Walking an antibody across an Hsp90-activator-like domain, one candidate at a time

The target is an Activator of Hsp90 ATPase homologue 1/2-like C-terminal domain-containing protein from Alphaproteobacteria, and the binder is an antibody Fv.

Target sequence: MSDLQLKRVFPVSPEKLFAWVTTPDKLLKWWGPEGVHIPEHNLNLSRTGPWYSIMQNRDGQRFHVSGQVTHVDGPISVGFTWAWHDEVGTRGAESHVTFTIAATEDGAMLLIDHRDLDGSDTAARHEQGWTSTLRKLEAQLAELT
Starting antibody, heavy and light chains: VH: EVQLVESGGGLIQPGGSLRLSCAASGLTLENKFLHWVRQAPGKGLEWVSVLMVLGFINYADSVKGRFTISRNNSKNTLYLQMNSLRAEDTAIYYCAREKRYALDSWGQGTLVTVSS VL: DIQMTQSPSSVSASVGDRVTITCRASQGISNRLAWYQQKPGKAPQLLIYAASKLHSGVPPRFSGSGSGTDFTLTITSLQPEDFASYYCQQSWIVDYLTFGGGTKVEIK

Co-folded model of the target and the binder:
């Protein structure tokens, strides 16, 4: 099993960052890699329970991911499970994501810890996806300063 | 006034070890983003290592497994333990504090020369 | 890794000239770009943070611009004390910083 970690600092309070990474209306502004929109979802990371999203790229390809929010400890952390569905709808291998937030001198740091990924190539692909996704979050939060 | 003062540089043979210190005044080092950056003679700046909030650490690939960054909060001092030194580690070593996504405070540097 | 490509590697200019230095990132880094000045025999000093914000005490003849991948440092009226090397640096990846190769500015 392989893990990845990403760390980014944002110029907002820990509480504001937590709201932006958990509540549905804020999540939808940045969820998914660049060029992706979310035609179907029940995405909400602010409460325990199931979540899913259908990501659609510019070519019309659809990618289905689903999981369970396993803990919510605002403004410090949220954890959820993560699995892709294949083209016939079968849910694949489950991995685990934790968002952790720490105060910094200039705002807050977001740590994304994505564990139990199946091999180093899978971890590298998810790191690329999160990196692209985080550019969208940064763009949203930069407008607030 | 923030001051960062490095010490511990010197001449060492390949394979040797040195520990660099960075003593801070006017700034408490606990829970800060703290960096080591080096510069080989006549060359550009090369990032070496970071100590982050919550104690997270990372290193440049060229030093990973050989160098260790640490901090003593009661002495308000950052350290770089350098083991298995190589000729290519010869450089001036700077400590720096990151604020507003930039290294806004730098020490004067300490020279490390690795030569037989 | 994010590669930072800085150009030119050197420039000779006269007092009063406008000097432009460019820095290109291998991927989007938003505004997480800093510029440093290093005079011979001295530690680097911060000039610009967040791509365009002047650090305290930096003369207004220095300016930074750009976002995403393409960034520019401009000196609008070169002074004798501006003889130095200049470096860009990305901090989008907060646990792995990358510097550009540097630009040496020489006064004719």
């Amino acid at each position: 099993m392989s893990d990845l970690q990403l760390k980014r600092v944002f110029p907002v309070s820990p509480e504001k960052l937590f709201a932006w990474v958990t509540t549905p209306d804020k999540l939808l502004k940045w969820w998914g890699p660049e060029g992706v929109h979310i035609p179907e979802h029940n995405l909400n990371l602010s409460r325990t329970g199931p979540w899913y999203s259908i990501m659609q790229n510019r070519d019309g390809q659809r990618f289905h991911v689903s999981g369970q929010v396993t803990h919510v400890d605002g403004p410090i952390s949220v954890g959820f499970t993560w699995a892709w569905h294949d083209e016939v709808g079968t849910r694949g291998a489950e991995s685990h994501v934790t968002f952790t937030i720490a105060a910094t001198e200039d705002g807050a740091m977001l740590l994304i810890d994505h564990r139990d990924l199946d091999g180093s190539d899978t971890a590298a692909r998810h790191e690329q996806g999160w990196t692209s996704t985080l550019r969208k979050l940064e763009a949203q939060l930069a407008e607030l300063t | 006034e923030v001051q960062l003062v490095e010490s511990g540089g010197g001449l060492i043979q390949p394979g040797g070890s040195l520990r660099l210190s960075c003593a801070a005044s006017g700034l408490t080092l606990e829970n800060k983003f703290l960096h080591w950056v080096r510069q080989a003679p006549g060359k550009g700046l090369e990032w070496v290592s970071v100590l982050m909030v919550l104690g997270f650490i990372n290193y440049a690939d060229s030093v990973k497994g050989r160098f260790t960054i640490s901090r003593n909060n009661s002495k308000n001092t950052l350290y770089l333990q350098m083991n298995s030194l190589r000729a290519e580690d010869t450089a001036i070593y700077y400590c720096a504090r990151e604020k507003r996504y930039a290294l806004d405070s730098w020490g004067q540097g300490t020279l490390v020369t690795v030569s037989s | 890794d994010i590669q930072m490509t800085q150009s030119p590697s050197s420039v000779s200019a006269s007092v009063g000239d406008r000097v432009t230095i460019t820095c290109r990132a291998s991927q989007g880094i938003s505004n997480r770009l800093a510029w440093y000045q290093q005079k011979p025999g001295k530690a680097p000093q911060l000039l610009i943070y967040a791509a365009s914000k002047l650090h305290s005490g930096v003369p207004p003849r220095f300016s930074g611009s750009g976002s995403g991948t393409d960034f520019t440092l401009t000196i609008t009226s070169l002074q004798p004390e501006d003889f130095a090397s200049y470096y860009c640096q990305q901090s989008w990846i907060v646990d792995y910083l990358t510097f550009g190769g540097g630009t040496k500015v020489e006064i004719k």

Every structure and every binding effect described here is computed, not measured, so experiments could turn out differently. Antibody residues carry the prefix H: or L: and are numbered sequentially along each chain; residues without a prefix belong to the target.

The first candidate changes two neighbours in CDR-L3, L:I93→L and L:D95→I. Introduce this pair and what you get is a large predicted decline in binding, so the starting antibody remains the parent sequence. In the parent, L:I93 only grazes R8, while L:D95 forms a salt bridge with K7. The model finds no reliable placement for the new side chains. Isoleucine has no charge to offer K7, which probably matters, though the pair can't be separated here.

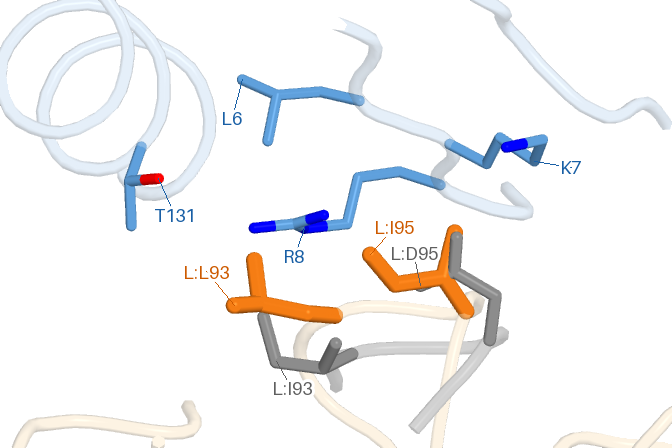
L:I93→L and L:D95→I, laid onto the parent pose near L6, K7, R8 and T131, with old side chains gray, new ones orange and target residues blue. Each close-up shows one of several predicted models, with close polar atoms joined by dashes; the discussion ignores those that don't recur across predictions.

The second candidate carries one mutation in CDR-H3, H:E98→F. For this change, predicted binding to the target is much higher, and H:F98 joins the parent sequence. Both the old glutamate and the new phenylalanine make only slight contact with E105, so there is no new direct grip to point to. A likely reason is charge: glutamate placed near another glutamate is unfavourable, and phenylalanine removes that clash. L:D95 also now packs against K7 in the model, in addition to its salt bridge.

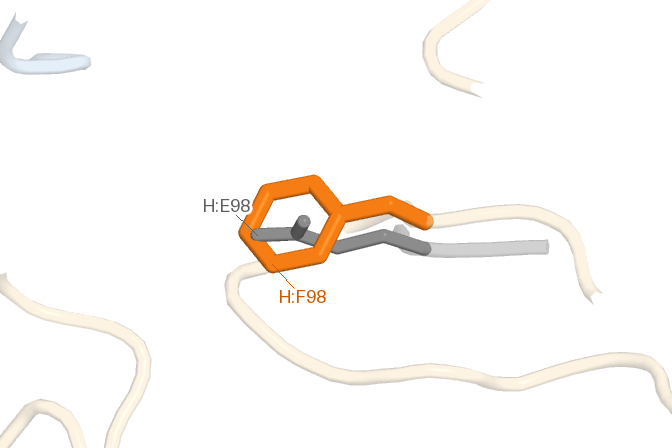
H:E98→F in CDR-H3, with no target residue close enough to be drawn.

Next come two light-chain mutations, L:G28→L in CDR-L1 and L:I93→R in CDR-L3. Predicted binding of this binder to the target, given both, drops sharply, and the parent sequence stays as it was. L:L28 touches R135 as lightly as the glycine did. L:R93 keeps no lasting contact, where isoleucine had at least grazed R8. The whole pose shifts, and the contacts of H:K99 with D106 and of L:S30 with E138 disappear. An arginine facing R8 puts two positive charges near each other, which may contribute, but the bulkier residue at 28 could be involved as well.

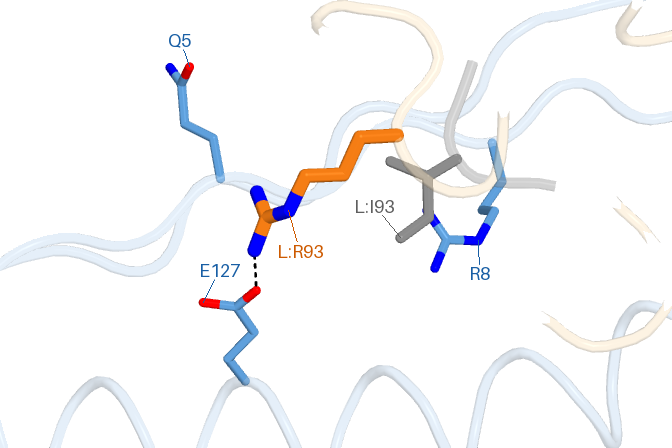
L:I93→R in CDR-L3, with Q5, R8 and E127 drawn.

The fourth candidate combines H:M52→N in CDR-H2 with H:Y101→H in CDR-H3. The model flags its affinity as strongly down, and neither mutation is kept. H:M52 had packed on K7, and H:Y101 on V9 and P11. Neither replacement can be placed with any certainty. Both are more polar than what they replace, which probably suits these packing positions less well, though the two effects are not separated.

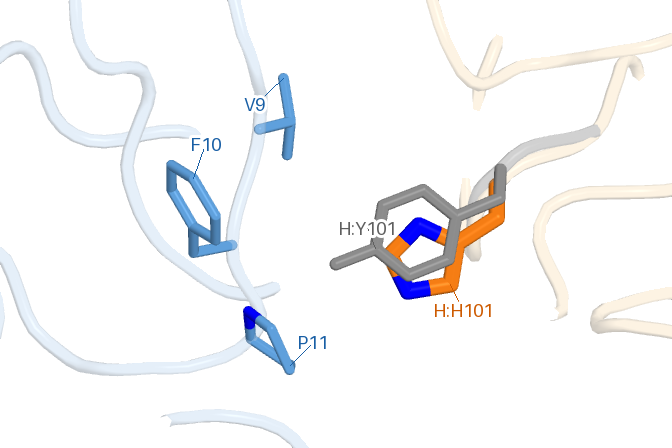
H:Y101→H, laid onto the parent pose beside V9, F10 and P11.

The fifth candidate has a single mutation in CDR-L1, L:Q27→Y. Introduce it and what you get is a plain predicted decline in binding, so L:Q27 stays. This one is a useful puzzle. Glutamine has only light contact with T131 and R135 on a target helix, whereas tyrosine packs properly on T131, and L:R32 even gains packing on E138. The contacts look richer, yet the prediction is worse, and nothing in them explains why.

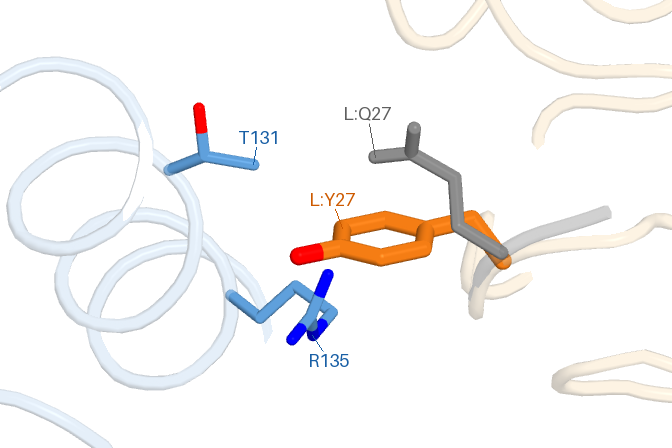
L:Q27→Y in CDR-L1, with T131 and R135 drawn.

Now consider two positively charged residues that both face E105: H:K32→M in CDR-H1 and H:R97→L in CDR-H3. For this pair, predicted binding to the target is far lower, and the parent sequence is unchanged. H:K32 packs on E105, and H:R97 both packs on it and forms a salt bridge with it. The replacements have no dependable modelled position. Two positive charges beside an acidic residue are lost at once, which is the likely reason, but the candidate can't say which loss costs more.

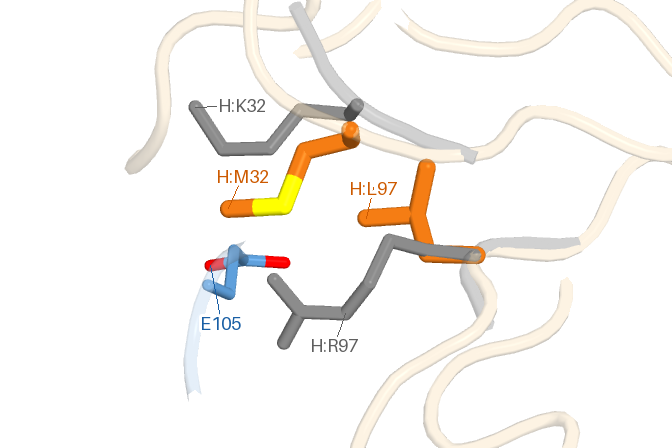
H:K32→M and H:R97→L, laid onto the parent pose around E105.

The next candidate mutates H:F33→L in CDR-H1 and L:S30→A in CDR-L1. Its predicted binding to the target drops by a large margin, and both original residues stay. H:F33 packs on V9, T104 and M109; L:S30 hydrogen-bonds to E138 and packs on it. The model can't settle where the new residues go. Leucine is smaller than phenylalanine and not aromatic, and alanine can't make a side-chain hydrogen bond, so either change could plausibly hurt.

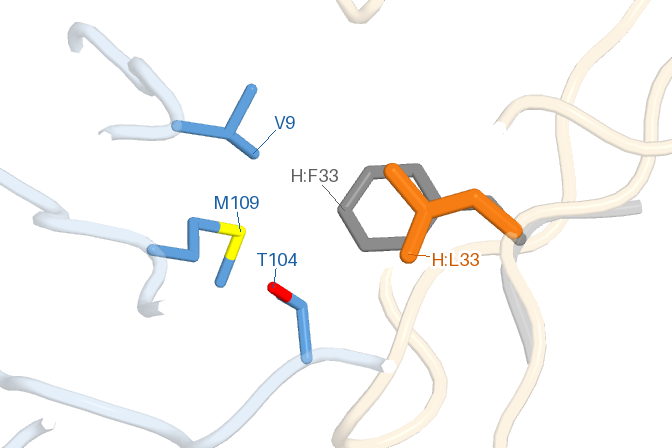
H:F33→L in CDR-H1, with V9, T104 and M109 drawn.

Another heavy-chain pair follows, H:V53→Y in CDR-H2 and H:R100→L in CDR-H3. The computed affinity flag reads strongly down, and the parent sequence carries on unaltered. H:V53 is a compact residue packed on M109, and H:R100 forms a salt bridge with D106. The modelled interface is no longer reliable after the change. Tyrosine may be too large for valine's place, and leucine lacks the charge to pair with D106; the two possibilities remain tangled.

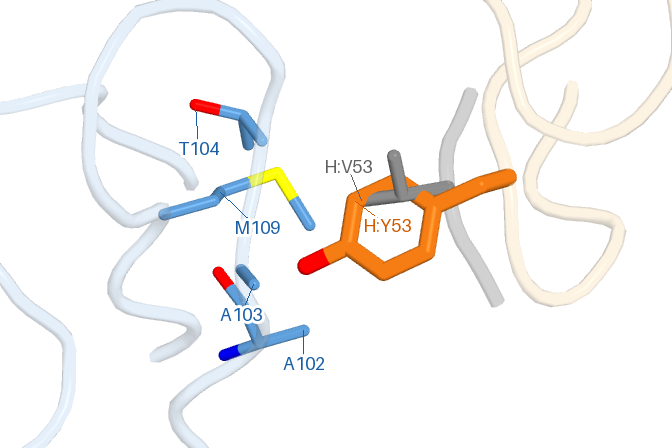
H:V53→Y in CDR-H2, with A102, A103, T104 and M109 drawn.

The same heavy-chain position is tried with tryptophan, H:V53→W, alongside L:W92→V in CDR-L3. Introduce these and what you get is a large predicted decline in binding, and neither is carried forward. L:W92 is a broad contact residue, packing on R8, L134, R135 and E138. Valine is much smaller and probably can't cover that surface. Tryptophan at H:53 again puts bulk where valine sat, and again the model gives no trustworthy placement.

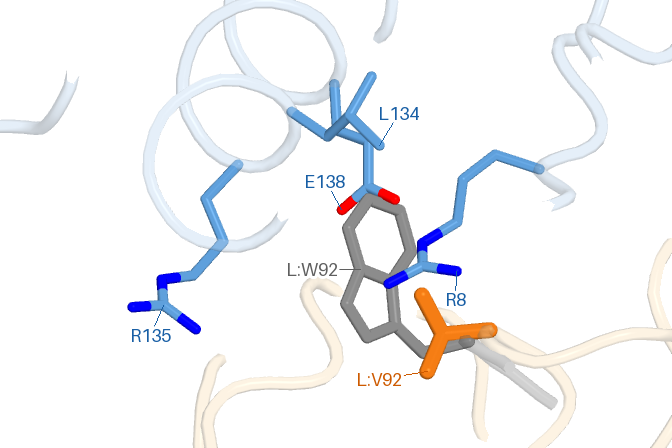
L:W92→V in CDR-L3, with R8, L134, R135 and E138 drawn.

Two positions seen earlier return with different chemistry: H:R97→N and L:S30→H. For this combination, predicted binding to the target is far lower, and the parent sequence holds. Asparagine is polar but uncharged, so it can't replace the salt bridge from H:R97 to E105. Histidine is larger than the serine that contacts E138. The new contacts can't be read with any assurance, and the share of each mutation is unknown.

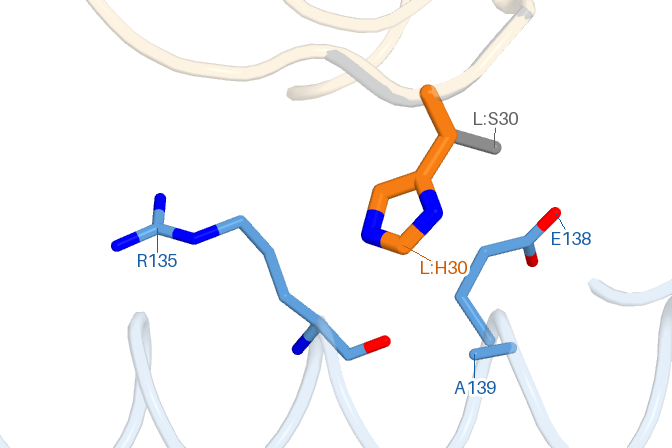
L:S30→H, laid onto the parent pose near R135, E138 and A139.

The next pair is H:K32→Y and H:R100→Q. Predicted binding of this binder to the target, given both, falls steeply, and both basic residues are retained. H:K32 sits against E105 and H:R100 pairs with D106. Tyrosine and glutamine are polar but do not supply the positive charge of the originals, which is the likeliest shared weakness. No clear arrangement of the new side chains emerges.

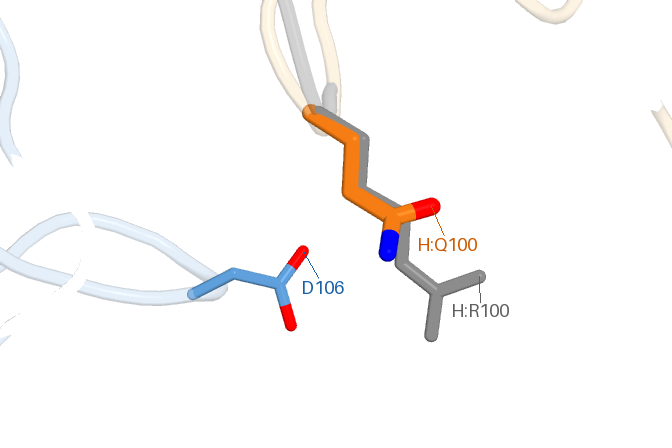
H:R100→Q, laid onto the parent pose beside D106.

L:D95→A is tested alone in CDR-L3. The prediction flags affinity as strongly down, so the aspartate stays. It packs on K7 and forms a salt bridge with it; alanine can't make that ionic contact. As the only mutation present, it ties the predicted loss to this position, and losing the negative charge opposite K7 is the probable reason.

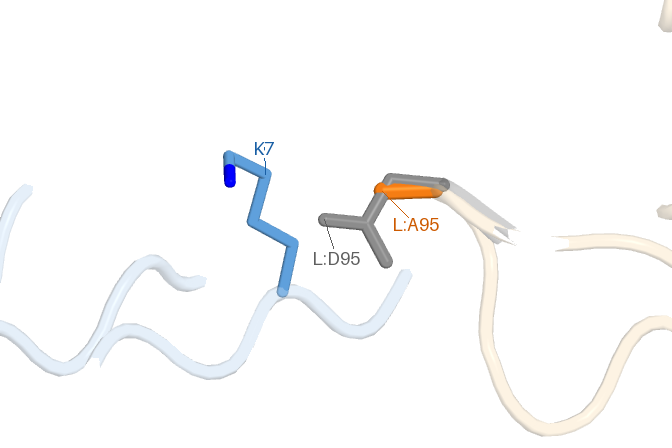
L:D95→A, laid onto the parent pose beside K7.

Two adjacent CDR-H3 residues change next, H:K99→W and H:Y101→F. Introduce them and what you get is a plain predicted improvement in binding, and both enter the parent sequence. H:K99 had packed on E105 and D106; H:W99 packs on E105 only. H:F101 keeps the contacts with V9 and P11, adds packing on D106, and its backbone hydrogen-bonds to D106. Elsewhere, H:V53 gains T104 and L:W92 gains F10. Phenylalanine preserves the aromatic ring at 101, which probably helps it fit, but the gain belongs to the pair.

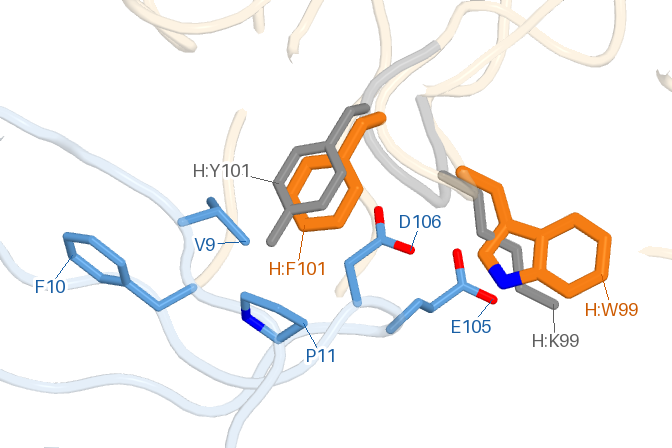
H:K99→W and H:Y101→F in CDR-H3, with V9, F10, P11, E105 and D106 drawn.

The following candidate joins H:D104→A, in CDR-H3, with L:V94→P in CDR-L3. For these, predicted binding to the target is higher by a plain margin, and both are kept. Residue H:104 has no steady contact with the target before or after. L:V94 packs on K7 and V9, and L:P94 adds R8, while H:V53 loses its packing on T104. The wider nonpolar contact at L:94 may help, but the effect of H:104 is not isolated.

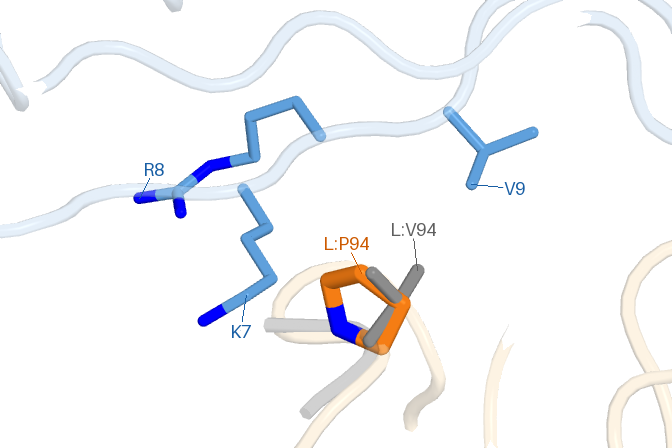
L:V94→P in CDR-L3, with K7, R8 and V9 drawn.

This is the best design overall, with H:E98→F, H:K99→W, H:Y101→F, H:D104→A and L:V94→P, and it is predicted to bind far better than the starting antibody.

Final antibody, heavy and light chains: VH: EVQLVESGGGLIQPGGSLRLSCAASGLTLENKFLHWVRQAPGKGLEWVSVLMVLGFINYADSVKGRFTISRNNSKNTLYLQMNSLRAEDTAIYYCARFWRFALASWGQGTLVTVSS VL: DIQMTQSPSSVSASVGDRVTITCRASQGISNRLAWYQQKPGKAPQLLIYAASKLHSGVPPRFSGSGSGTDFTLTITSLQPEDFASYYCQQSWIPDYLTFGGGTKVEIK

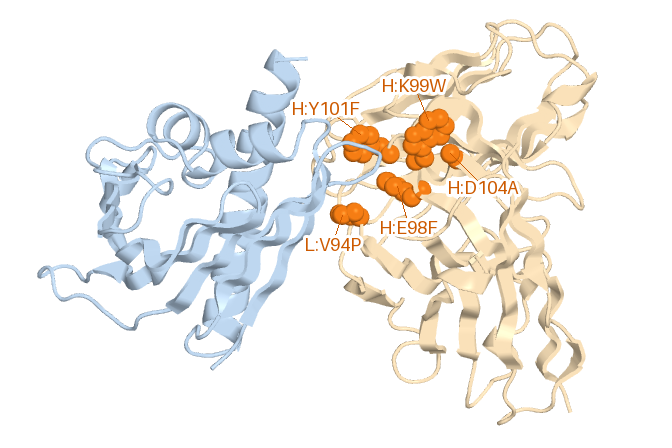
The whole final complex, target pale blue and binder pale orange, with the side chains that differ from the start as orange spheres.

What does this target want from a binder? The predictions favor matching its charges. Around E105 and D106, they favor keeping H:K32, H:R97 and H:R100 basic; every uncharged replacement tried there came in a losing pair, so the individual costs are uncertain. An acid at H:98, near E105, is best avoided. Opposite K7, L:D95 has the clearest support, since removing its charge alone was enough for a large predicted loss.

Between the charges, the predictions favor nonpolar packing: an aromatic at H:33 and H:101 against V9, a compact valine at H:53, a large tryptophan at L:92, and proline at L:94 over K7, R8 and V9. H:M52 also appears worth keeping on K7. Most of these rest on paired mutations, so treat them as leanings. Near the helix, keep the small, polar L:S30 beside E138, and leave L:Q27 alone, remembering that added contact there did not bring a better prediction.